Scientist: What surface of the target does the binder cover?

Colleague: A largely nonpolar patch of loops and strands, rich in valine and proline, with a helical edge and several charged side chains. It belongs to an SseB protein N-terminal domain-containing protein from Streptomyces, and the binder is a nanobody. All structures and effects on binding here are computed, not measured, and may be mistaken.

Scientist: The target sequence is: MEQSGSVLAERIAERRRGVGDPRALVGEMRRSVLLVPVSGGGLWSVRSGGVRWVCGFTDEEALARFAELRTGRDRPMEYAALLGARIVDEVVPSLDEPGGLAVDVATEDGSMFFPPVVGIVPDSAAVDAGVPRGGDARGR

The starting nanobody is: QVQLVESGGGLVQAGGSLRLSCAASGFTISFSPTYWYRQAPGKEREWVAAINDILDTIEYADSVKGRFTISRDNAKNTVYLQMNSLKPEDTAVYYCYVVDVGQYWGQGTQVTVSA

Co-folded model of the target and the binder:
Amino acid sequence: MEQSGSVLAERIAERRRGVGDPRALVGEMRRSVLLVPVSGGGLWSVRSGGVRWVCGFTDEEALARFAELRTGRDRPMEYAALLGARIVDEVVPSLDEPGGLAVDVATEDGSMFFPPVVGIVPDSAAVDAGVPRGGDARGR
Amino acid sequence: QVQLVESGGGLVQAGGSLRLSCAASGFTISFSPTYWYRQAPGKEREWVAAINDILDTIEYADSVKGRFTISRDNAKNTVYLQMNSLKPEDTAVYYCYVVDVGQYWGQGTQVTVSA
């Protein structure tokens, strides 16, 4: 198996094969520096399925695949380097709609969506924060 | 196209059982917190059960605890709701709701529990 040079990309590949711990994957995303395209003075995002997706990339190669697919040209794409935690804890809650983080879109078999749910984004930004839960965790 | 299809509803006598299925198609599920809701005529939609791999939790509304069991078969992209000891007040349209590559609701499946 060829490694992409990113621990997050490896954890994504494991999860896509049906192995690996989902909590560990979220933790790795939070610790990872992601390249986020910028456009018009702001972070690029796209709306799909009722969610605003901030797009992050594990390396320049993954970003280049996305840029080529999106534009049909081999042109450099400007980006900001942000920790995954900053994206989900700060950028996503600042959106005026439910938001999530999409990692390595356009990388066949290597993409992952981190949706706006409790456990990934702050409760204030989660679409499922209104689901009743007991005072303590159940089934620990 | 992205679709969630509920099945397994029907008419059953009080005390009986049904198993509902929520089958996903049109996307590959990655993180899939999945929720069952129900809506009785003239009432607001209410949450019933949740399964969440990220939180490592399974939770139930108080009204169904001990009678309903949620489970998942990832190989089939399907979440189940096993409903036992059914009561007339369980009569409702049951919906699955999945948050993954977007927010998606199923079309609903009717459960009717006769006295």
């Amino acid at each position: 198996m060829e490694q992409s040079g990113s621990v997050l990309a490896e954890r994504i590949a494991e999860r896509r094969r049906g192995v690996g711990d989902p909590r560990a994957l979220v933790g790795e995303m939070r610790r990872s520096v992601l390249l986020v395209p910028v456009s018009g003075g702001g972070l690029w995002s796209v709306r799909s399925g009722g969610v605003r997706w901030v797009c992050g990339f594990t390396d320049e190669e993954a970003l280049a695949r996305f840029a080529e697919l999106r534009t049909g040209r081999d042109r450099p794409m400007e980006y900001a380097a942000l920790l995954g935690a900053r994206i989900v804890d700060e950028v996503v809650p600042s959106l005026d709609e439910p938001g999530g983080l999409a990692v390595d879109v356009a990388t066949e078999d290597g993409s992952m969506f981190f949706p706006p749910v409790v456990g990934i984004v702050p409760d204030s930004a989660a679409v499922d924060a209104g689901v009743p839960r007991g005072g303590d965790a159940r089934g620990r | 196209q992205v679709q969630l299809v509920e099945s397994g509803g029907g008419l059953v006598q009080a005390g009986g059982s049904l198993r509902l299925s929520c089958a996903a198609s049109g996307f590959t599920i990655s993180f899939s917190p999945t929720y069952w809701y129900r809506q009785a005529p003239g009432k607001e939609r209410e949450w019933v059960a949740a399964i969440n791999d990220i939180l490592d939790t399974i939770e139930y509304a108080d009204s169904v605890k001990g009678r309903f069991t949620i489970s998942r078969d990832n190989a089939k992209n399907t979440v189940y709701l096993q409903m036992n000891s059914l009561k007339p007040e369980d009569t409702a349209v049951y919906y699955c709701y999945v948050v993954d590559v977007g927010q998606y609701w199923g079309q609903g499946t009717q459960v009717t529990v006769s006295a």

Numbering runs sequentially along each chain, with no antibody scheme. How do they meet?

Colleague: In CDR1, the binder's F31 lies against a nonpolar cluster including the target's L25 and F114. CDR2 reaches the target's R15 and I120, CDR3 spans the target's G49, F113 and V127, and the binder's framework W47 rests on the target's V131 and P132.

Scientist: The first step is D to S at position 100 in CDR3, where the aspartate grazes the target's W53, F113 and P115. What happens?

Colleague: The modelled interaction gets stronger, and S100 is carried forward. Serine only brushes the target's W53 and P115, while the binder's V99 gains the target's P116 and other contacts rearrange. Removing a charge beside nonpolar groups probably lowers the cost of shedding water.

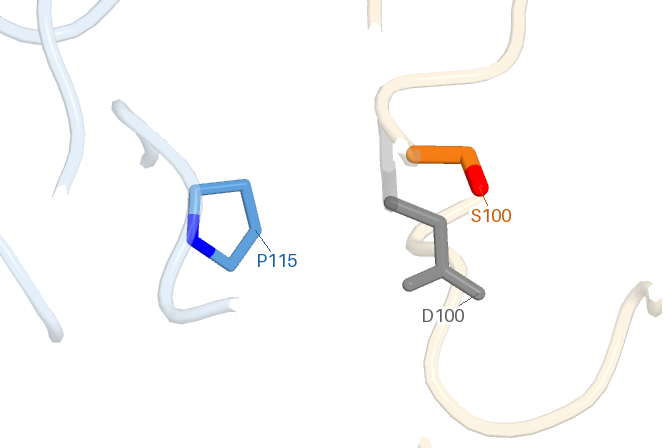
D to S at binder position 100, with the old side chain gray, the new one orange and the target's P115 blue. These views use one predicted model apiece and draw its polar contacts as dashes; the text follows the consensus of the predictions, so the two can differ.

Scientist: What about T to R at position 57 in CDR2? The threonine has no steady contact with the target.

Colleague: That ranks lower than the best design so far, so threonine stays. The arginine comes close to the target's R133, and repulsion between the positive charges may contribute.

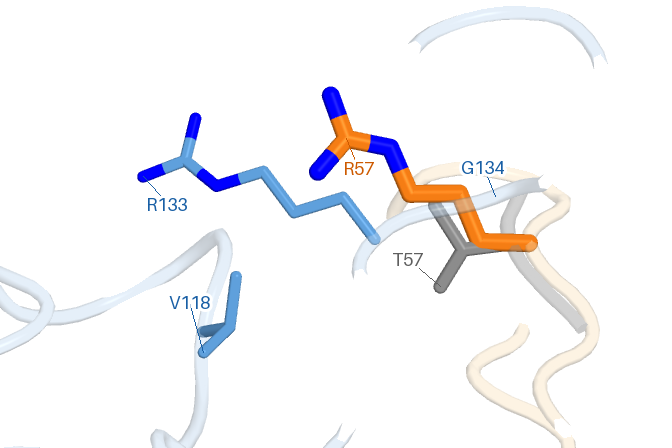
T to R at position 57 with the target's V118, R133 and G134, the old binder laid onto the new pose.

Scientist: Next is V to I at position 99 in CDR3. The valine sits against the target's P115, P116, V117 and V127.

Colleague: The result is inferior by the score, and valine remains. Isoleucine keeps the target's two valines and reaches its D128, but loses both prolines. Even one extra carbon seems to alter the fit.

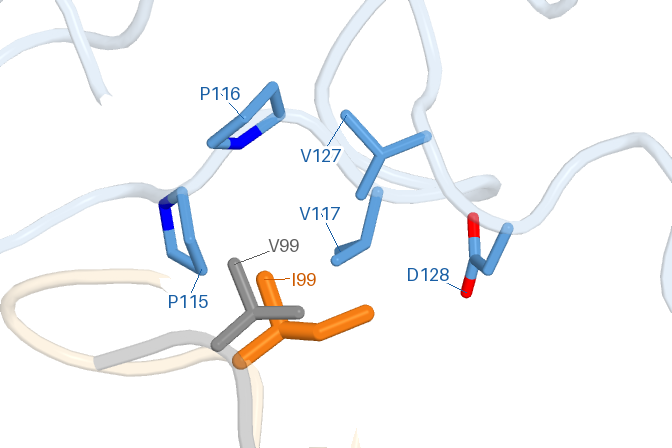
V to I at position 99, with the target's P115, P116, V117, V127 and D128.

Scientist: And Q to T at position 103? This CDR3 glutamine pairs backbone to backbone with the target's G49, hydrogen-bonds to its G50 backbone and touches its V127.

Colleague: The modelled interaction weakens, so the mutation is dropped. Threonine keeps the backbone pairing and adds a hydrogen bond to the target's G49 backbone, but loses G50 and V127. It is probably too short to span them.

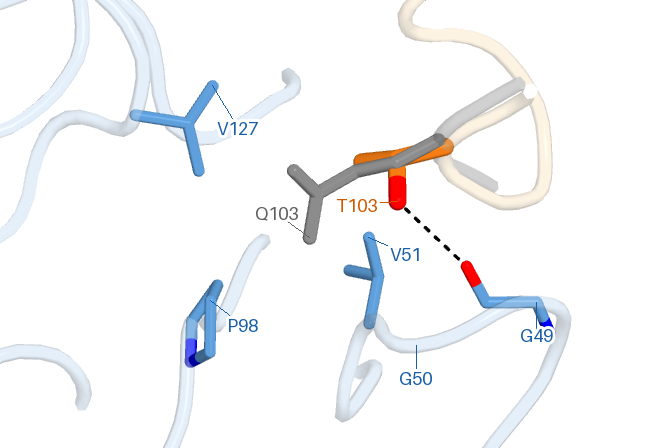
Q to T at position 103, with the target's G49, G50, V51 and V127.

Scientist: How about V to I at position 101 in CDR3? The valine makes backbone hydrogen bonds with the target's S48 and W53 and leans on its F113.

Colleague: This ranks higher and becomes the best design so far, carrying S100 and I101. Isoleucine has the same partners, so the contacts alone don't explain the gain. It may cover the target's F113 ring more fully.

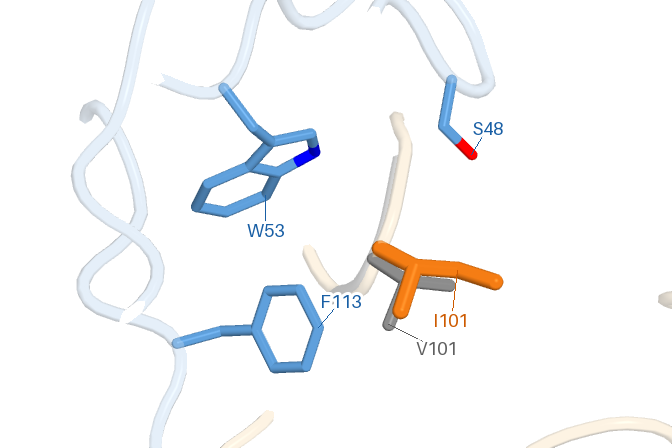
V to I at position 101, with the target's S48, W53 and F113.

Scientist: On that background, how does T to R at position 57 fare? The threonine still has no lasting partner.

Colleague: It ranks far lower and is discarded. Arginine finds no steady partner either, and amid other changes the binder's E59 loses a salt bridge to the target's R133. Both attempts suggest that positive charge is unwelcome in this neighborhood, though here the effect looks indirect.

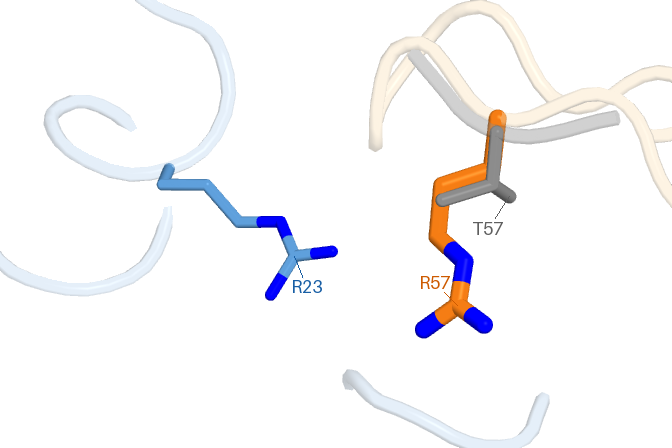
T to R at position 57, with the target's R23.

Scientist: Then comes S to T at position 100, where serine now just skims the target's W53.

Colleague: By the score it is far inferior, and serine stays. The prediction cannot place the binder reliably, so there are no contacts to interpret. Perhaps branching next to the backbone disturbs CDR3, but that is a guess.

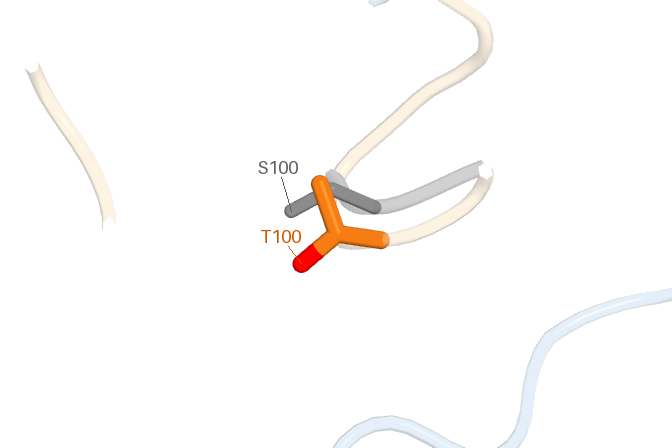
S to T at position 100, with no target residue near enough to be drawn.

Scientist: What does V to I at position 99 do alongside I101? The valine now touches the target's P116, V117 and V127.

Colleague: The modelled interaction gets much weaker, so V99 is retained. Isoleucine trades the target's P116 for P115. Several CDR2 contacts also disappear, including the salt bridge from the binder's E59, so the added bulk may unsettle the wider interface.

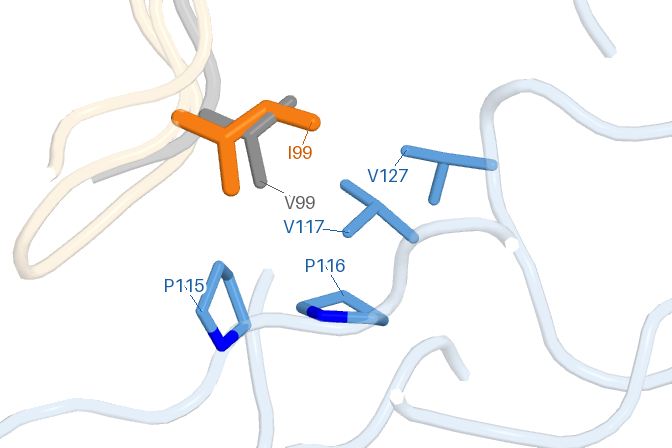
V to I at position 99, with the target's P115, P116, V117 and V127.

Scientist: In CDR2, consider L to T at position 55. The leucine nestles against the target's V26, G119 and I120.

Colleague: That design ranks much lower and is set aside. Threonine touches only the target's V118, the binder shifts, and the binder's D53 loses its backbone hydrogen bond with the target's R15. This greasy spot probably suits leucine's nonpolar reach better than a short, polar side chain.

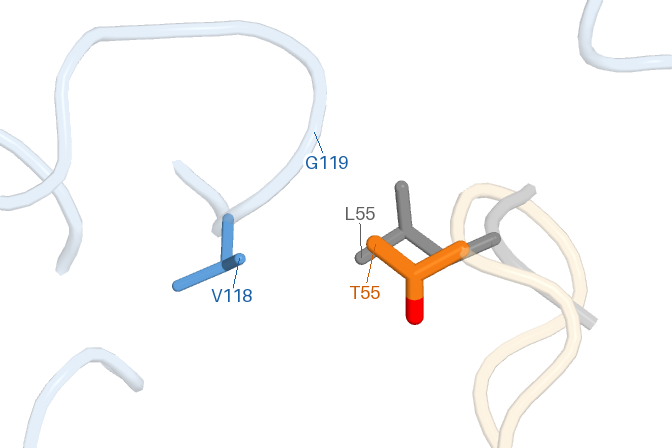
L to T at position 55 with the target's V118 and G119, the old binder laid onto the new pose.

Scientist: Next door is D to G at position 56. The aspartate rests against the target's P22.

Colleague: This is superior by the score, so G56 joins S100 and I101 in the best design so far. Glycine hardly meets the target's P22, but the binder's I54 gains the target's F114. Losing a charge beside a nonpolar ring may help, as may glycine's backbone freedom, which could let I54 settle in.

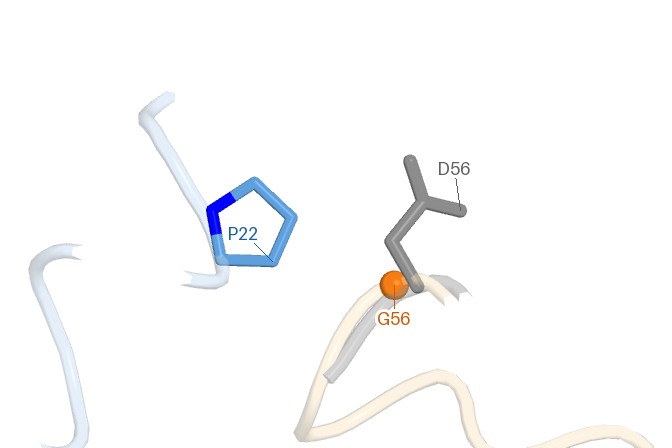
D to G at position 56, with the target's P22.

Scientist: What of G to E at position 102 in CDR3? The glycine is in faint contact with the target's S48, G49 and V51.

Colleague: The design falls far lower in the ranking, and glycine is kept. No trustworthy binding arrangement emerges. I suspect that a sizeable side chain has no room here, or that the loop needs a bend that glycine makes easily.

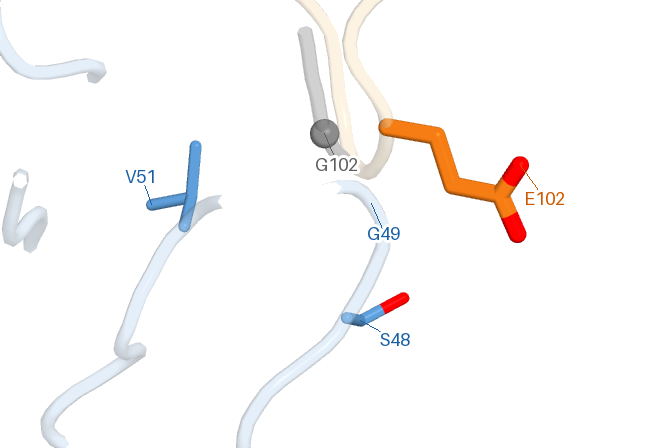
G to E at position 102, with the target's S48, G49 and V51.

Scientist: Now take V to P at position 99, with valine still against the target's P116, V117 and V127.

Colleague: The modelled interaction becomes far weaker, and the mutation is rejected. Of those partners, proline holds only V117. The binder moves, its F31 sliding from the target's R15 and R16 toward P22, L25 and V26. Proline's ring probably cannot reproduce valine's shape, and it also constrains the backbone.

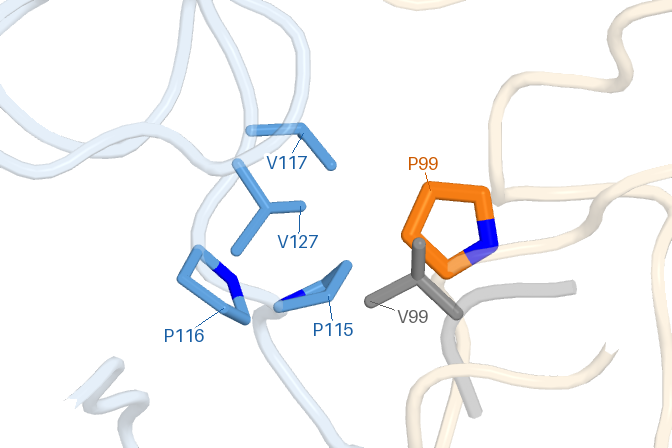
V to P at position 99, with the target's P115, P116, V117 and V127.

Scientist: How does E to D at position 59 compare? This CDR2 glutamate lies along the target's R133 and forms a salt bridge with it.

Colleague: It ranks lower, so glutamate stays. Aspartate makes no stable contact with the target. It has the same charge but is one carbon shorter, so reach appears to matter.

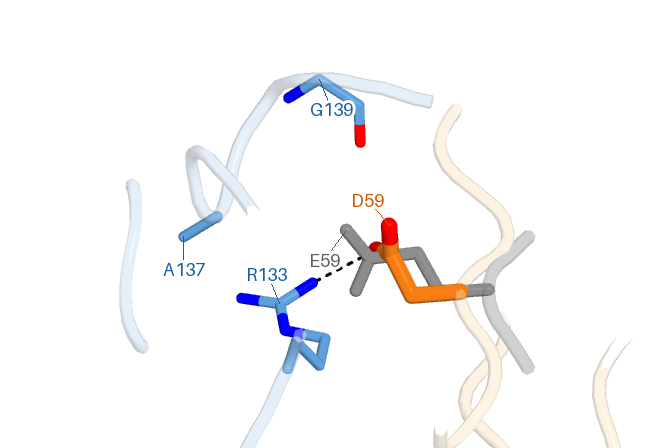
E to D at position 59, with the target's R133, A137 and G139.

Scientist: And V to L at position 99, again starting from contacts with the target's P116, V117 and V127?

Colleague: Leucine is much inferior by the score and is not kept. It touches the target's P115 and P116 but loses both valines, and the binder's Q103 also loses the target's V127. Isoleucine, proline and leucine each fail to hold all three of valine's partners, suggesting that shape matters beyond simply being nonpolar.

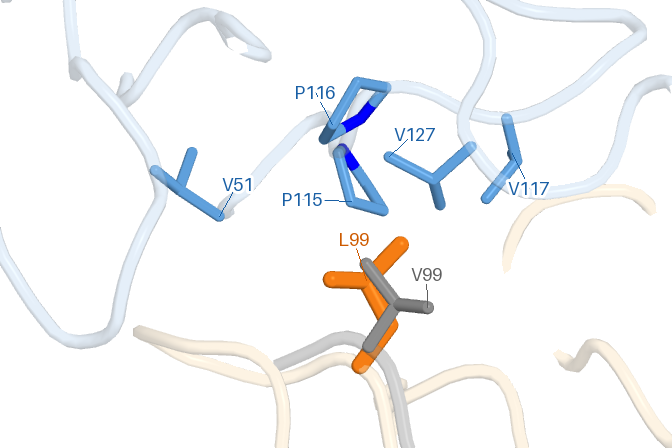
V to L at position 99, with the target's P115, P116, V117 and V127.

Scientist: What happens with L to H at position 55, where leucine covers the target's V26, G119 and I120?

Colleague: The modelled interaction weakens greatly, leaving leucine in place. Like threonine, histidine meets only the target's V118. Despite some new contacts elsewhere, the binder's F31 loses the target's R16 and M112. Both replacements are more polar and differently shaped, which likely spoils the fit.

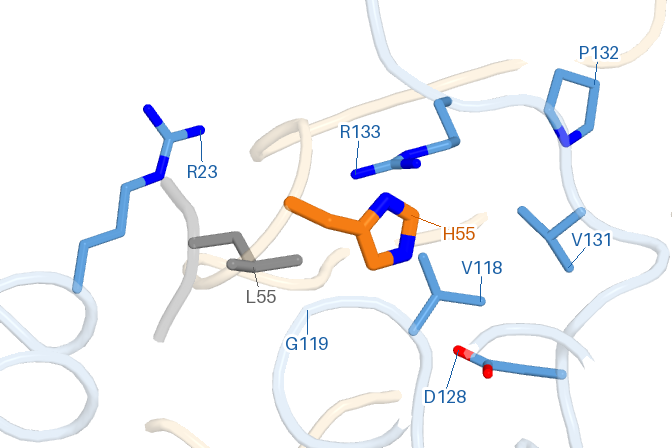
L to H at position 55 with target residues including V118 and G119, the old binder laid onto the new pose.

Scientist: In CDR1 there is P to N at position 33. The proline lies against the target's P115 and V117.

Colleague: That comes out inferior by the score, so proline remains. Asparagine keeps the target's V117 and hydrogen-bonds to its D128, but loses P115. The binder shifts, and its D53 and I54 lose their backbone hydrogen bonds with the target's R15. The new bond apparently cannot make up for the lost seating.

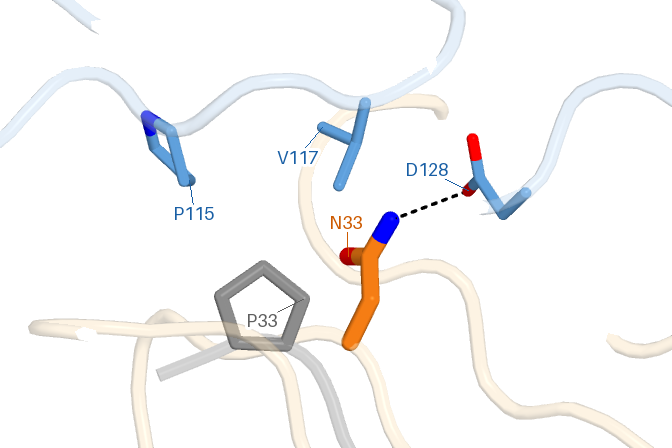
P to N at position 33, with the target's P115, V117 and D128.

Scientist: What about G to Y at position 102, where glycine lightly touches the target's S48, G49 and V51?

Colleague: It ranks far lower, and glycine stays. As with glutamate, the binder's placement is too uncertain to read. Similar results from charged and aromatic side chains suggest a limit of space or backbone shape.

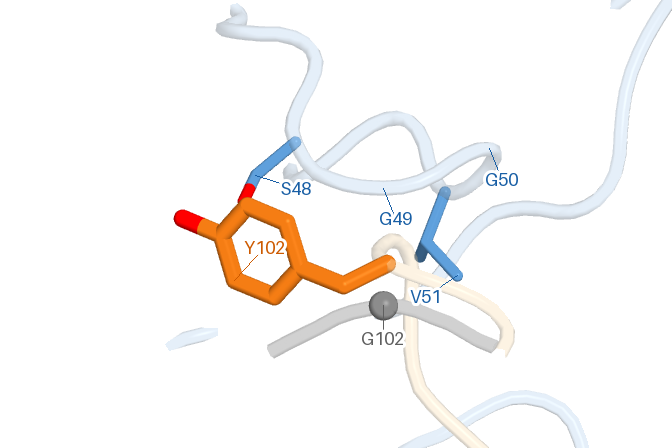
G to Y at position 102 with the target's S48, G49, G50 and V51, the variant laid onto the earlier design's pose.

Scientist: Which design is best overall?

Colleague: The one combining D to S at position 100, V to I at position 101 and D to G at position 56. It ranks far higher than the start, with moderate confidence in its predicted interface.

Its sequence is: QVQLVESGGGLVQAGGSLRLSCAASGFTISFSPTYWYRQAPGKEREWVAAINDILGTIEYADSVKGRFTISRDNAKNTVYLQMNSLKPEDTAVYYCYVVSIGQYWGQGTQVTVSA

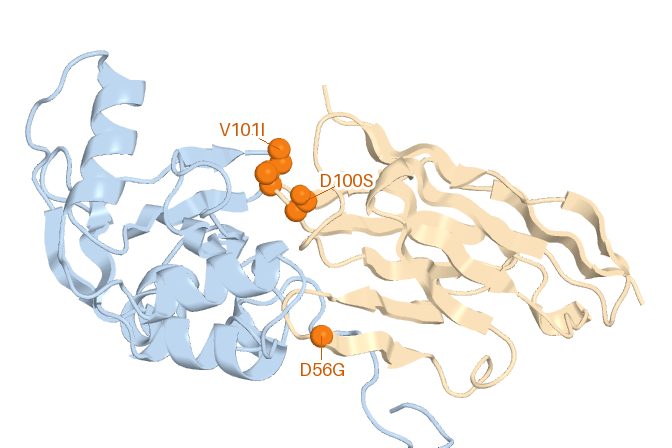
The whole final complex, with the target pale blue, the binder pale orange and side chains that differ from the start as orange spheres.

Scientist: So what does this target want from a binder?

Colleague: The predictions favor closely fitted nonpolar side chains: the binder's V99 on the target's P116, V117 and V127, I101 on the target's F113, L55 on its V26 and I120, and P33 on its P115 and V117. The binder's F31, Y35, W47, D53, I54 and Y104 also contribute contacts, though no step tests them.

For polar contacts they favor reach, with the binder's E59 extending to the target's R133 and Q103 to the target's G50 backbone. At lightly touching binder positions they favor small, uncharged residues: serine at 100 and glycine at 56 and 102. They argue against arginine at 57, polar replacements at 33 and 55, shorter side chains at 59 and 103, reshaping 99, and added bulk at 100 or 102.